# A minibinder on the surface of pyridoxamine 5-phosphate oxidase

The surface this binder covers on pyridoxamine 5-phosphate oxidase from Bacteroidales combines several strands, a loop bearing lysines, and a short helix with the loop that follows it. The structures and binding outcomes described here all come from computation, not measurement.

Target sequence: MEKALAFLKEHTTVALATVENDSPKIRVFQIMKQEGTVFYFATNPKKEIYSQLQQNRHVEFLVMDGNISVRVAGEASLQVADDVAQEIYRNNPVLHRFHNTYRTIAYFSIVAEKIDYYDLGTSPITFESYSLI

Starting binder, 75 residues: GSVVLLRAFMDTPRDAFEQARSYAVYVLEKHGLDKRPVLRLFDRYRDAGDYSVETILALFDLVDAIDAEAKRRAQ

Computed backbone of the complex, before any changes:
């Protein structure tokens, strides 16, 4: 599992999937903070993803670089601790382009339930799956 | 990623352009700087209909550079 978590620290731009009325919805997001197997994100509360997460917390995200990919399945929470929200805002000055205060940003976390690690560059290919629940 | 964050926070290229302009106003007012030359630049892009991601990211980078320079001079 450590290789998967290290890969996610180095590759923070992910394809993030959500559900809207039984349909998959997907877009690119950036991991703003990783705390073990908890991943934090930021968006505008007006974005469709925000209402999608309010109605269905089941999510998955995937990132690939070369022959290596990591897939994380888990559940989203819109309840992000105030000190974490402040830390993310402070540590990511690019957010200041969009909001003058951390308080108007829609933060969410994803708690991993399963992490899949693939390396297609090995012989045989590497596949490791880690259930966290 | 700058493009990733634009998509995370903005719905359309026009919204992203107007956000860059709003950010410029905020930064310039925060530092007591003359807004007119920067806002005329934004007006030129708007009048040309240039809402390309490349243009919008360059405008955000410009405002960040103004903010950083103003902070440096205040220290």

Binder helix 1 lies across the target's strands and reaches its helix, V94 to F98, which binder helices 2 and 4 also meet. Every mutation is in the binder, and each variant is built on and compared with the working design, the best one so far.

## Beside the target's lysine loop

Q: How would you describe the predicted impact of D15E on binding?

A: Positive, most likely. In binder helix 2, D15 has no steady target contact, whereas E15 forms a salt bridge with target K46. The extra methylene probably brings the same negative charge within reach of the lysine. D15E joins the working design.

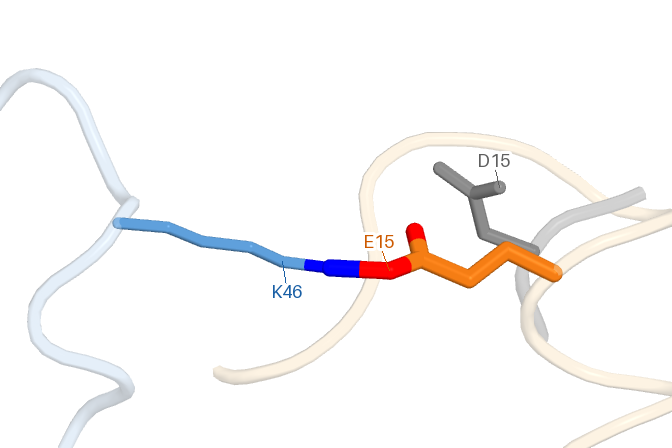
D15E beside target K46, with the old side chain gray, the new one orange and target residues blue, as in all close-ups. Throughout, dashed lines are the polar contacts of just the one model drawn; the discussion ignores those that don't recur across predictions.

Q: Going by the prediction, is M10F something I'd regret ordering?

A: Probably; modelled binding gets far worse. Both residues at this loop position make a backbone hydrogen bond to target K47 and rest against target F98, but binder Y23 loses its contact with target H96. A rigid ring may be too bulky here, shifting helix 2.

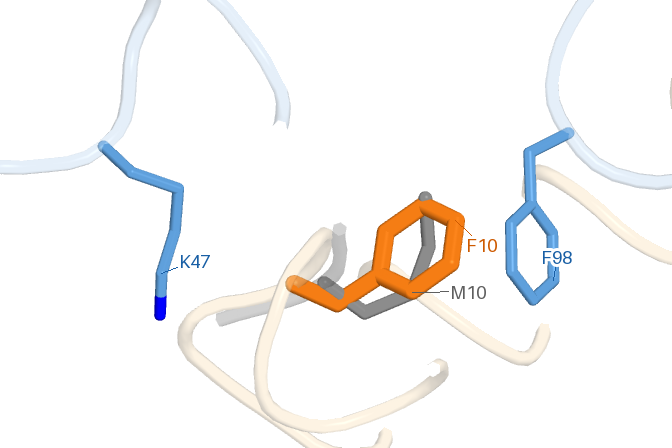
M10F with target K47 and F98.

## Helix 1 and its neighbours

Q: Is it correct to say that F9R outperforms the working design in predicted binding?

A: No, it is predicted to fall far behind. Binder F9 nestles among target A42, T43, N44, L95, F98, H99 and I105, while the arginine variant cannot be placed reliably. This partly hydrophobic pocket probably suits a ring much better than a buried charge.

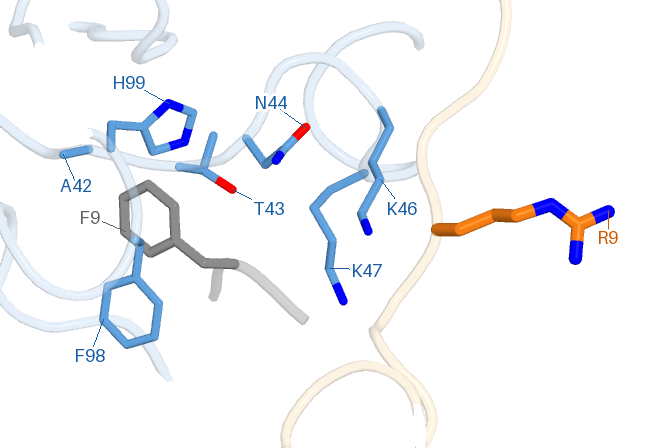
F9R, laid onto the earlier design's pose, with target A42, T43, N44, K46, K47, F98 and H99.

Q: What is L5I expected to do to binding?

A: Improve it, most likely. In the working design, L5 touches target V94; I5 keeps that contact and also reaches target Q30, M32 and F98. Isoleucine branches closer to the backbone, which seems to fit this largely nonpolar patch better. L5I is carried forward.

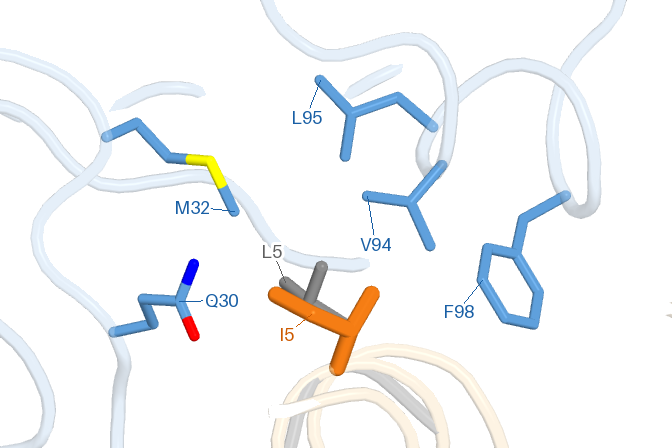
L5I with target Q30, M32, V94, L95 and F98.

Q: Would I regret ordering L6N, binding-wise?

A: Probably; predicted binding drops sharply. Like leucine, N6 lies against target F98, but the salt bridge from binder E15 to target K46 disappears. A small polar amide is plausibly a poorer partner for that ring.

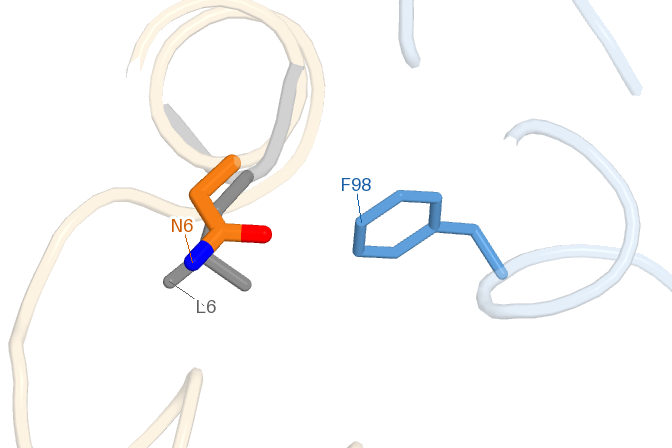
L6N with target F98.

Q: Does the variant with L6I and F60W outperform the working design?

A: No, its computed binding is far worse. Binder L6 touches target F98, and F60, in helix 4, touches target R97 and F98. The variant has no dependable pose. Reshaping both side chains may spoil their fit around F98, but their effects cannot be separated.

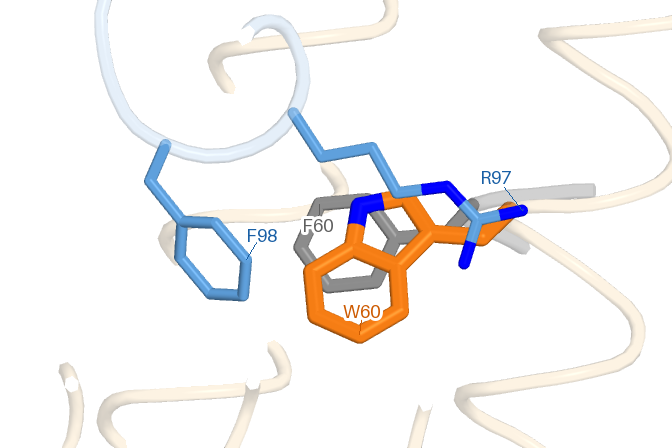
F60W with target R97 and F98.

Q: How would you describe the modelled impact of F9S?

A: Strongly negative, most likely. Of the pocket that phenylalanine fills, S9 touches only target F98, and binder G1 loses its backbone hydrogen bond to target Q30. Serine presumably leaves the pocket mostly empty.

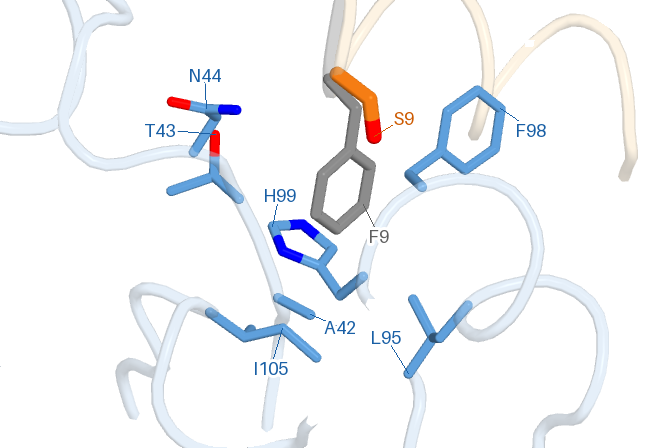
F9S with target A42, T43, N44, L95, F98, H99 and I105.

Q: Is L6H with Y26D an order I'd regret?

A: Probably; binding is predicted to worsen. H6 stays against target F98 and adds a hydrogen bond to target R97, while D26, in helix 2, only grazes target N100, where tyrosine packed. Binder V4 and D11 gain packing on target T13 and K47, but binder G1, I5 and F60 lose their contacts with target Q30, M32 and F98, respectively. The lost packing may outweigh the gains, though neither mutation can be singled out.

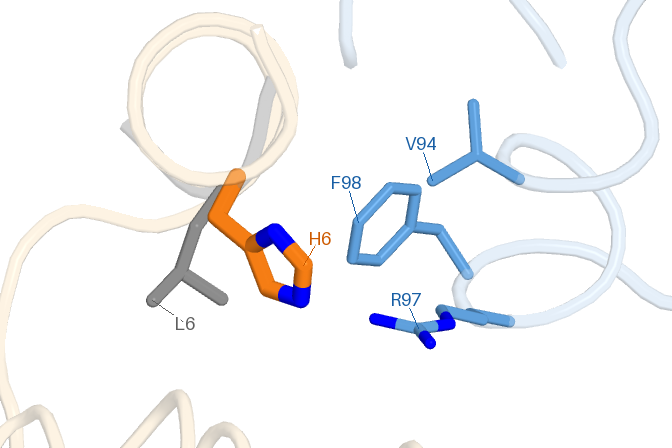
L6H with target V94, R97 and F98.

Q: Is it correct that L6F beats the working design in predicted binding?

A: No, it trails by a wide margin. F6 still meets target F98, and binder V4 picks up target T13, but binder F60 loses F98 and G1 loses its bond to target Q30. The larger ring may crowd out F60, suggesting that hydrophobicity alone is not enough at position 6.

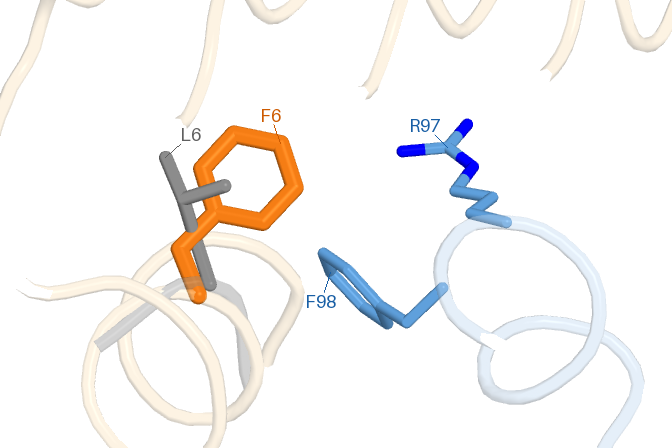
L6F with target R97 and F98.

Q: What is the predicted effect of V4S together with Y23R?

A: Very negative, most likely. V4 packs against target V28 and F29; S4 keeps V28, loses F29 and hydrogen-bonds to target Q30. In helix 2, R23 retains tyrosine's packing on target H96 and R97 and adds hydrogen bonds to the H96 backbone and to N100. Binder G1 and F9 also gain backbone hydrogen bonds, to target T13 and N44. Losing valine's nonpolar cover over the strands may cost more than these bonds repay, but this variant does not isolate it.

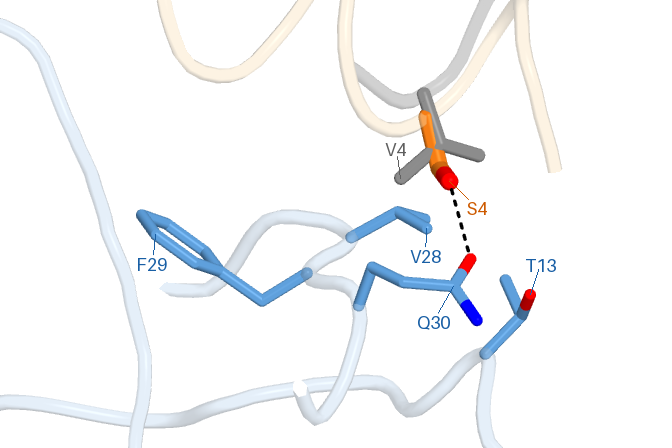
V4S with target T13, V28, F29 and Q30.

## Helices 4 and 1

Q: Would the predictions make me regret ordering L57N?

A: Probably; modelled binding gets worse. L57, in helix 4, merely brushes target R97, and N57 has no steady target contact. So small a change hardly explains the result; leucine may help support the binder's own fold.

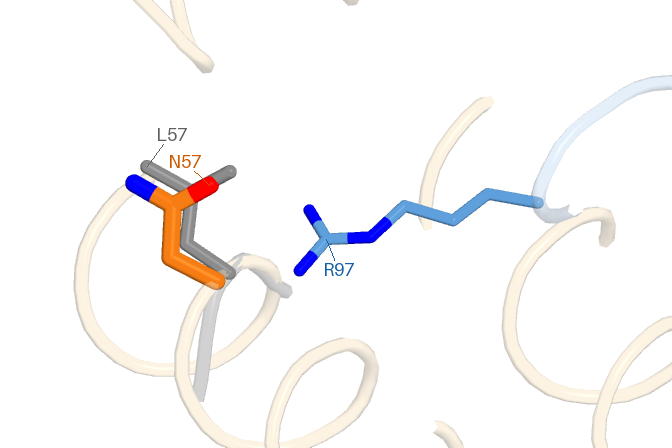
L57N with target R97.

Q: Does combining A8D and F60N outperform the working design?

A: No, predicted binding is far worse. Binder A8 sits against target F29 with its backbone bonded to target T43, and F60 covers target R97 and F98. The variant cannot be docked with confidence. A charge in alanine's tight space or the loss of the ring could each be responsible.

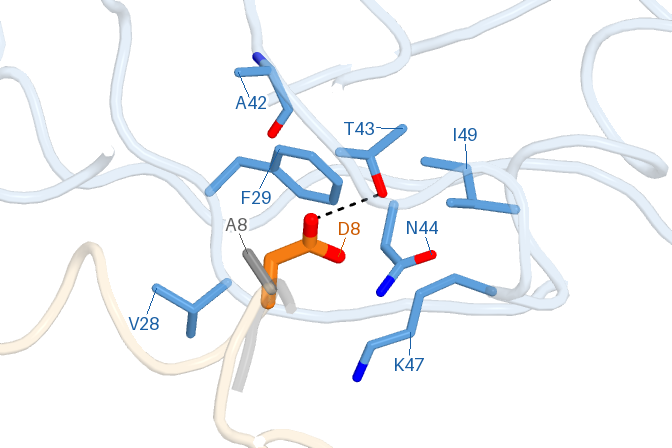
A8D with target V28, F29, A42, T43, N44, K47 and I49.

Q: How would you describe the computed impact of L6Q?

A: Heavily negative, most likely. Q6 still touches target F98, and binder V4 gains target T13, but binder I5 loses F98. As with the other replacements here, keeping the contact is not enough; leucine's nonpolar shape seems to help its neighbours sit well.

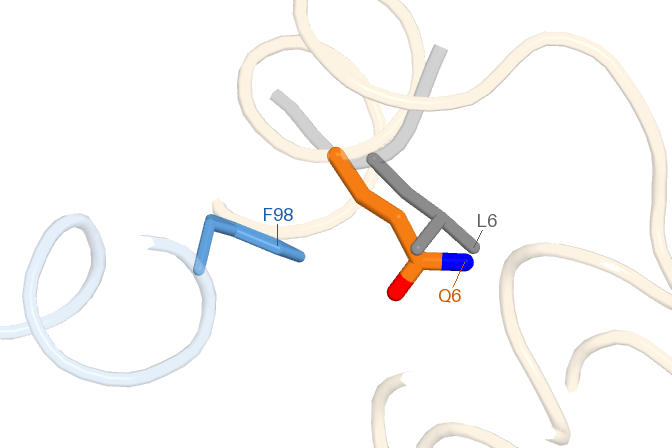
L6Q with target F98.

## Around target F98

Q: Is E15W something I'd regret ordering, binding-wise?

A: Probably; the prediction is far worse. W15 gives up the salt bridge with target K46 and leans on target F98. Binder L6 and M10 lose F98, and F9 loses target H99. New contacts, a backbone bond from binder F9 to target N44 and packing of Y26 on H99, do not compensate. Tryptophan appears to displace residues already serving F98.

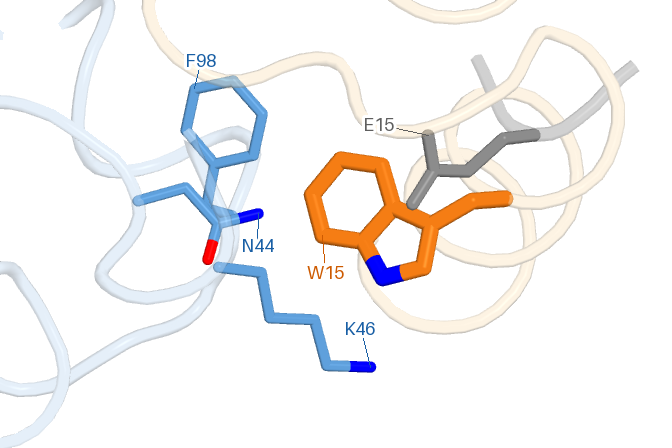
E15W with target N44, K46 and F98.

Q: Is it correct to say that L6Q with F9A outperforms the working design?

A: No, it is predicted to do far worse. With leucine gone from beside target F98 and phenylalanine gone from its pocket, no reliable pose emerges. L6Q is already damaging alone, and alanine, like serine, is probably too small for the pocket.

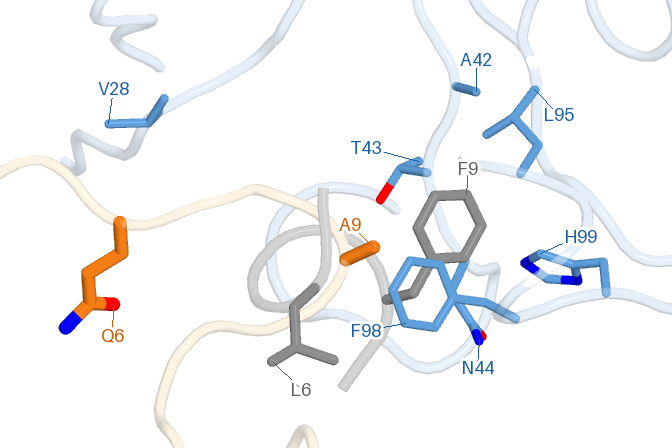
F9A and L6Q with target V28, A42, T43, N44, L95, F98 and H99.

Q: What impact are R7D and Q19L expected to have together?

A: A large negative one, most likely. Binder R7 makes a backbone hydrogen bond to target K47. Q19, in helix 2, hydrogen-bonds to the backbone of target R97 and F98 and packs on F98. The variant's placement is uncertain. Leucine cannot make glutamine's bonds, although the charge reversal may contribute too.

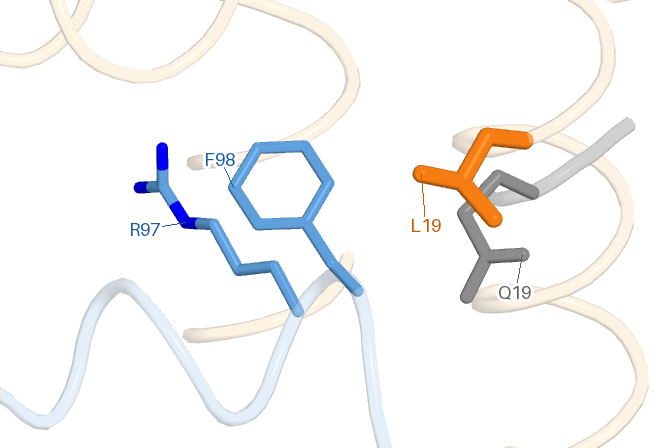
Q19L with target R97 and F98.

Q: Would I regret ordering L57G?

A: Probably; predicted binding falls steeply. G57 loses leucine's faint contact with target R97. Binder V4 gains target T13, but F60 loses target F98 and G1 its bond to target Q30. Glycine may loosen helix 4, which fits a supporting role for L57.

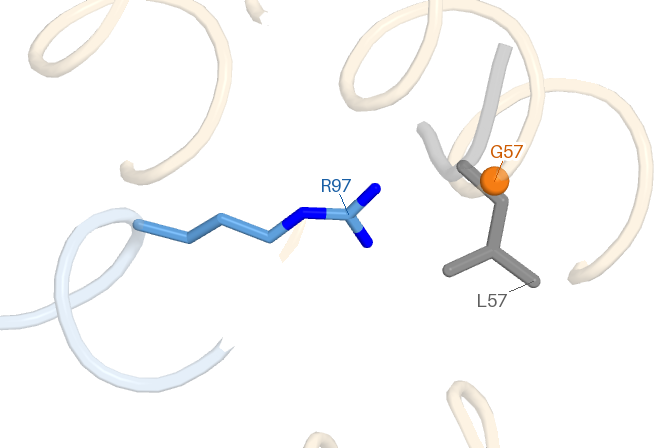
L57G with target R97.

Q: Does Q19V outperform the working design in modelled binding?

A: No, it underperforms badly and yields no trustworthy pose. Valine's short, nonpolar side chain cannot reproduce glutamine's hydrogen bonds to the backbone of target R97 and F98. Tested alone, this mutation suggests that those bonds matter.

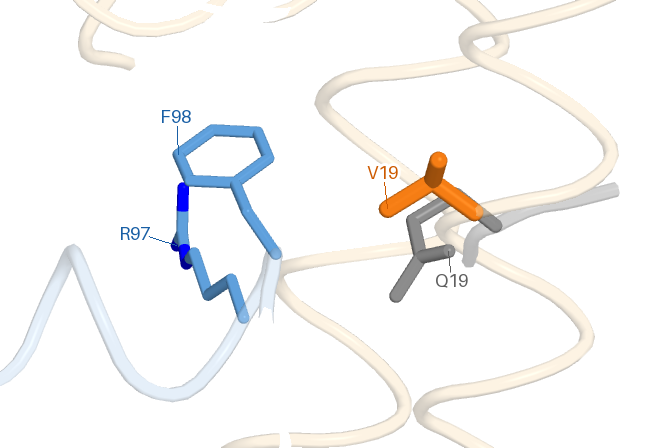
Q19V with target R97 and F98.

Q: How would you describe the predicted impact of M10T with Y23R?

A: Positive, most likely. T10 preserves methionine's backbone bond to target K47 and its contact with target F98. R23 again packs on target H96 and R97 and adds hydrogen bonds to the H96 backbone and N100, while binder F9 gains a backbone bond to target N44. Arginine's long reach and threonine's compactness may both help, but neither is tested alone, and Y23R fares poorly alongside V4S. Both mutations are kept.

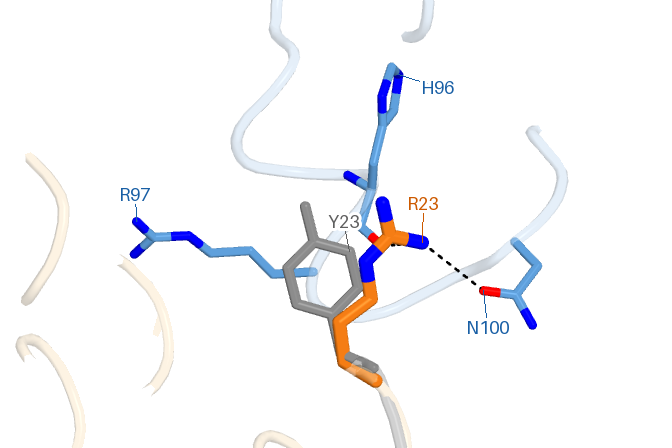
Y23R with target H96, R97 and N100.

## What this target wants

The best design carries L5I, M10T, D15E and Y23R. It is predicted to bind far better than the starting binder, with a confidently modelled interface.

Final binder: GSVVILRAFTDTPREAFEQARSRAVYVLEKHGLDKRPVLRLFDRYRDAGDYSVETILALFDLVDAIDAEAKRRAQ

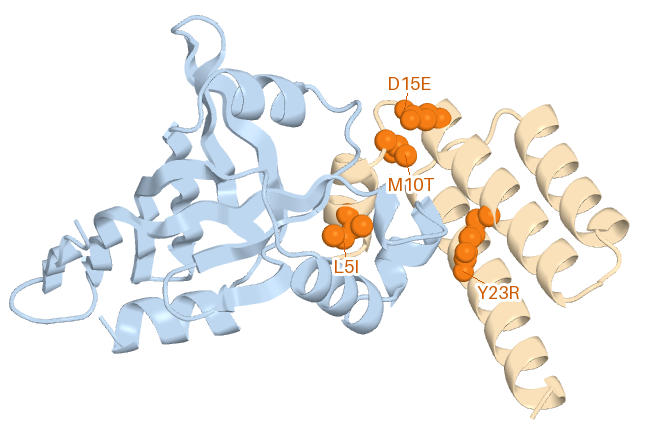
The whole final complex, with the target pale blue, the binder pale orange and side chains that differ from the start as orange spheres.

The predictions favor a nonpolar centre of closely fitted shapes: binder F9 in the pocket between target A42 and I105, with I5 and L6 against target F98. Binder V4, A8 and F60 also seem worth keeping, though they are changed only in pairs of mutations.

Around that centre, they favor polar side chains with sufficient reach: binder Q19 for the backbone of target R97 and F98, E15 for target K46, and R23, when paired with T10, for target H96 and N100. Binder D11 pairs with target K46 and K47, and D61 and D64 with target R97, but these are untested.

The predictions argue against shrinking or charging binder position 9, replacing L6, making position 19 nonpolar, and adding bulky rings at 10 or 15. They also favor keeping L57, even though it scarcely meets the target.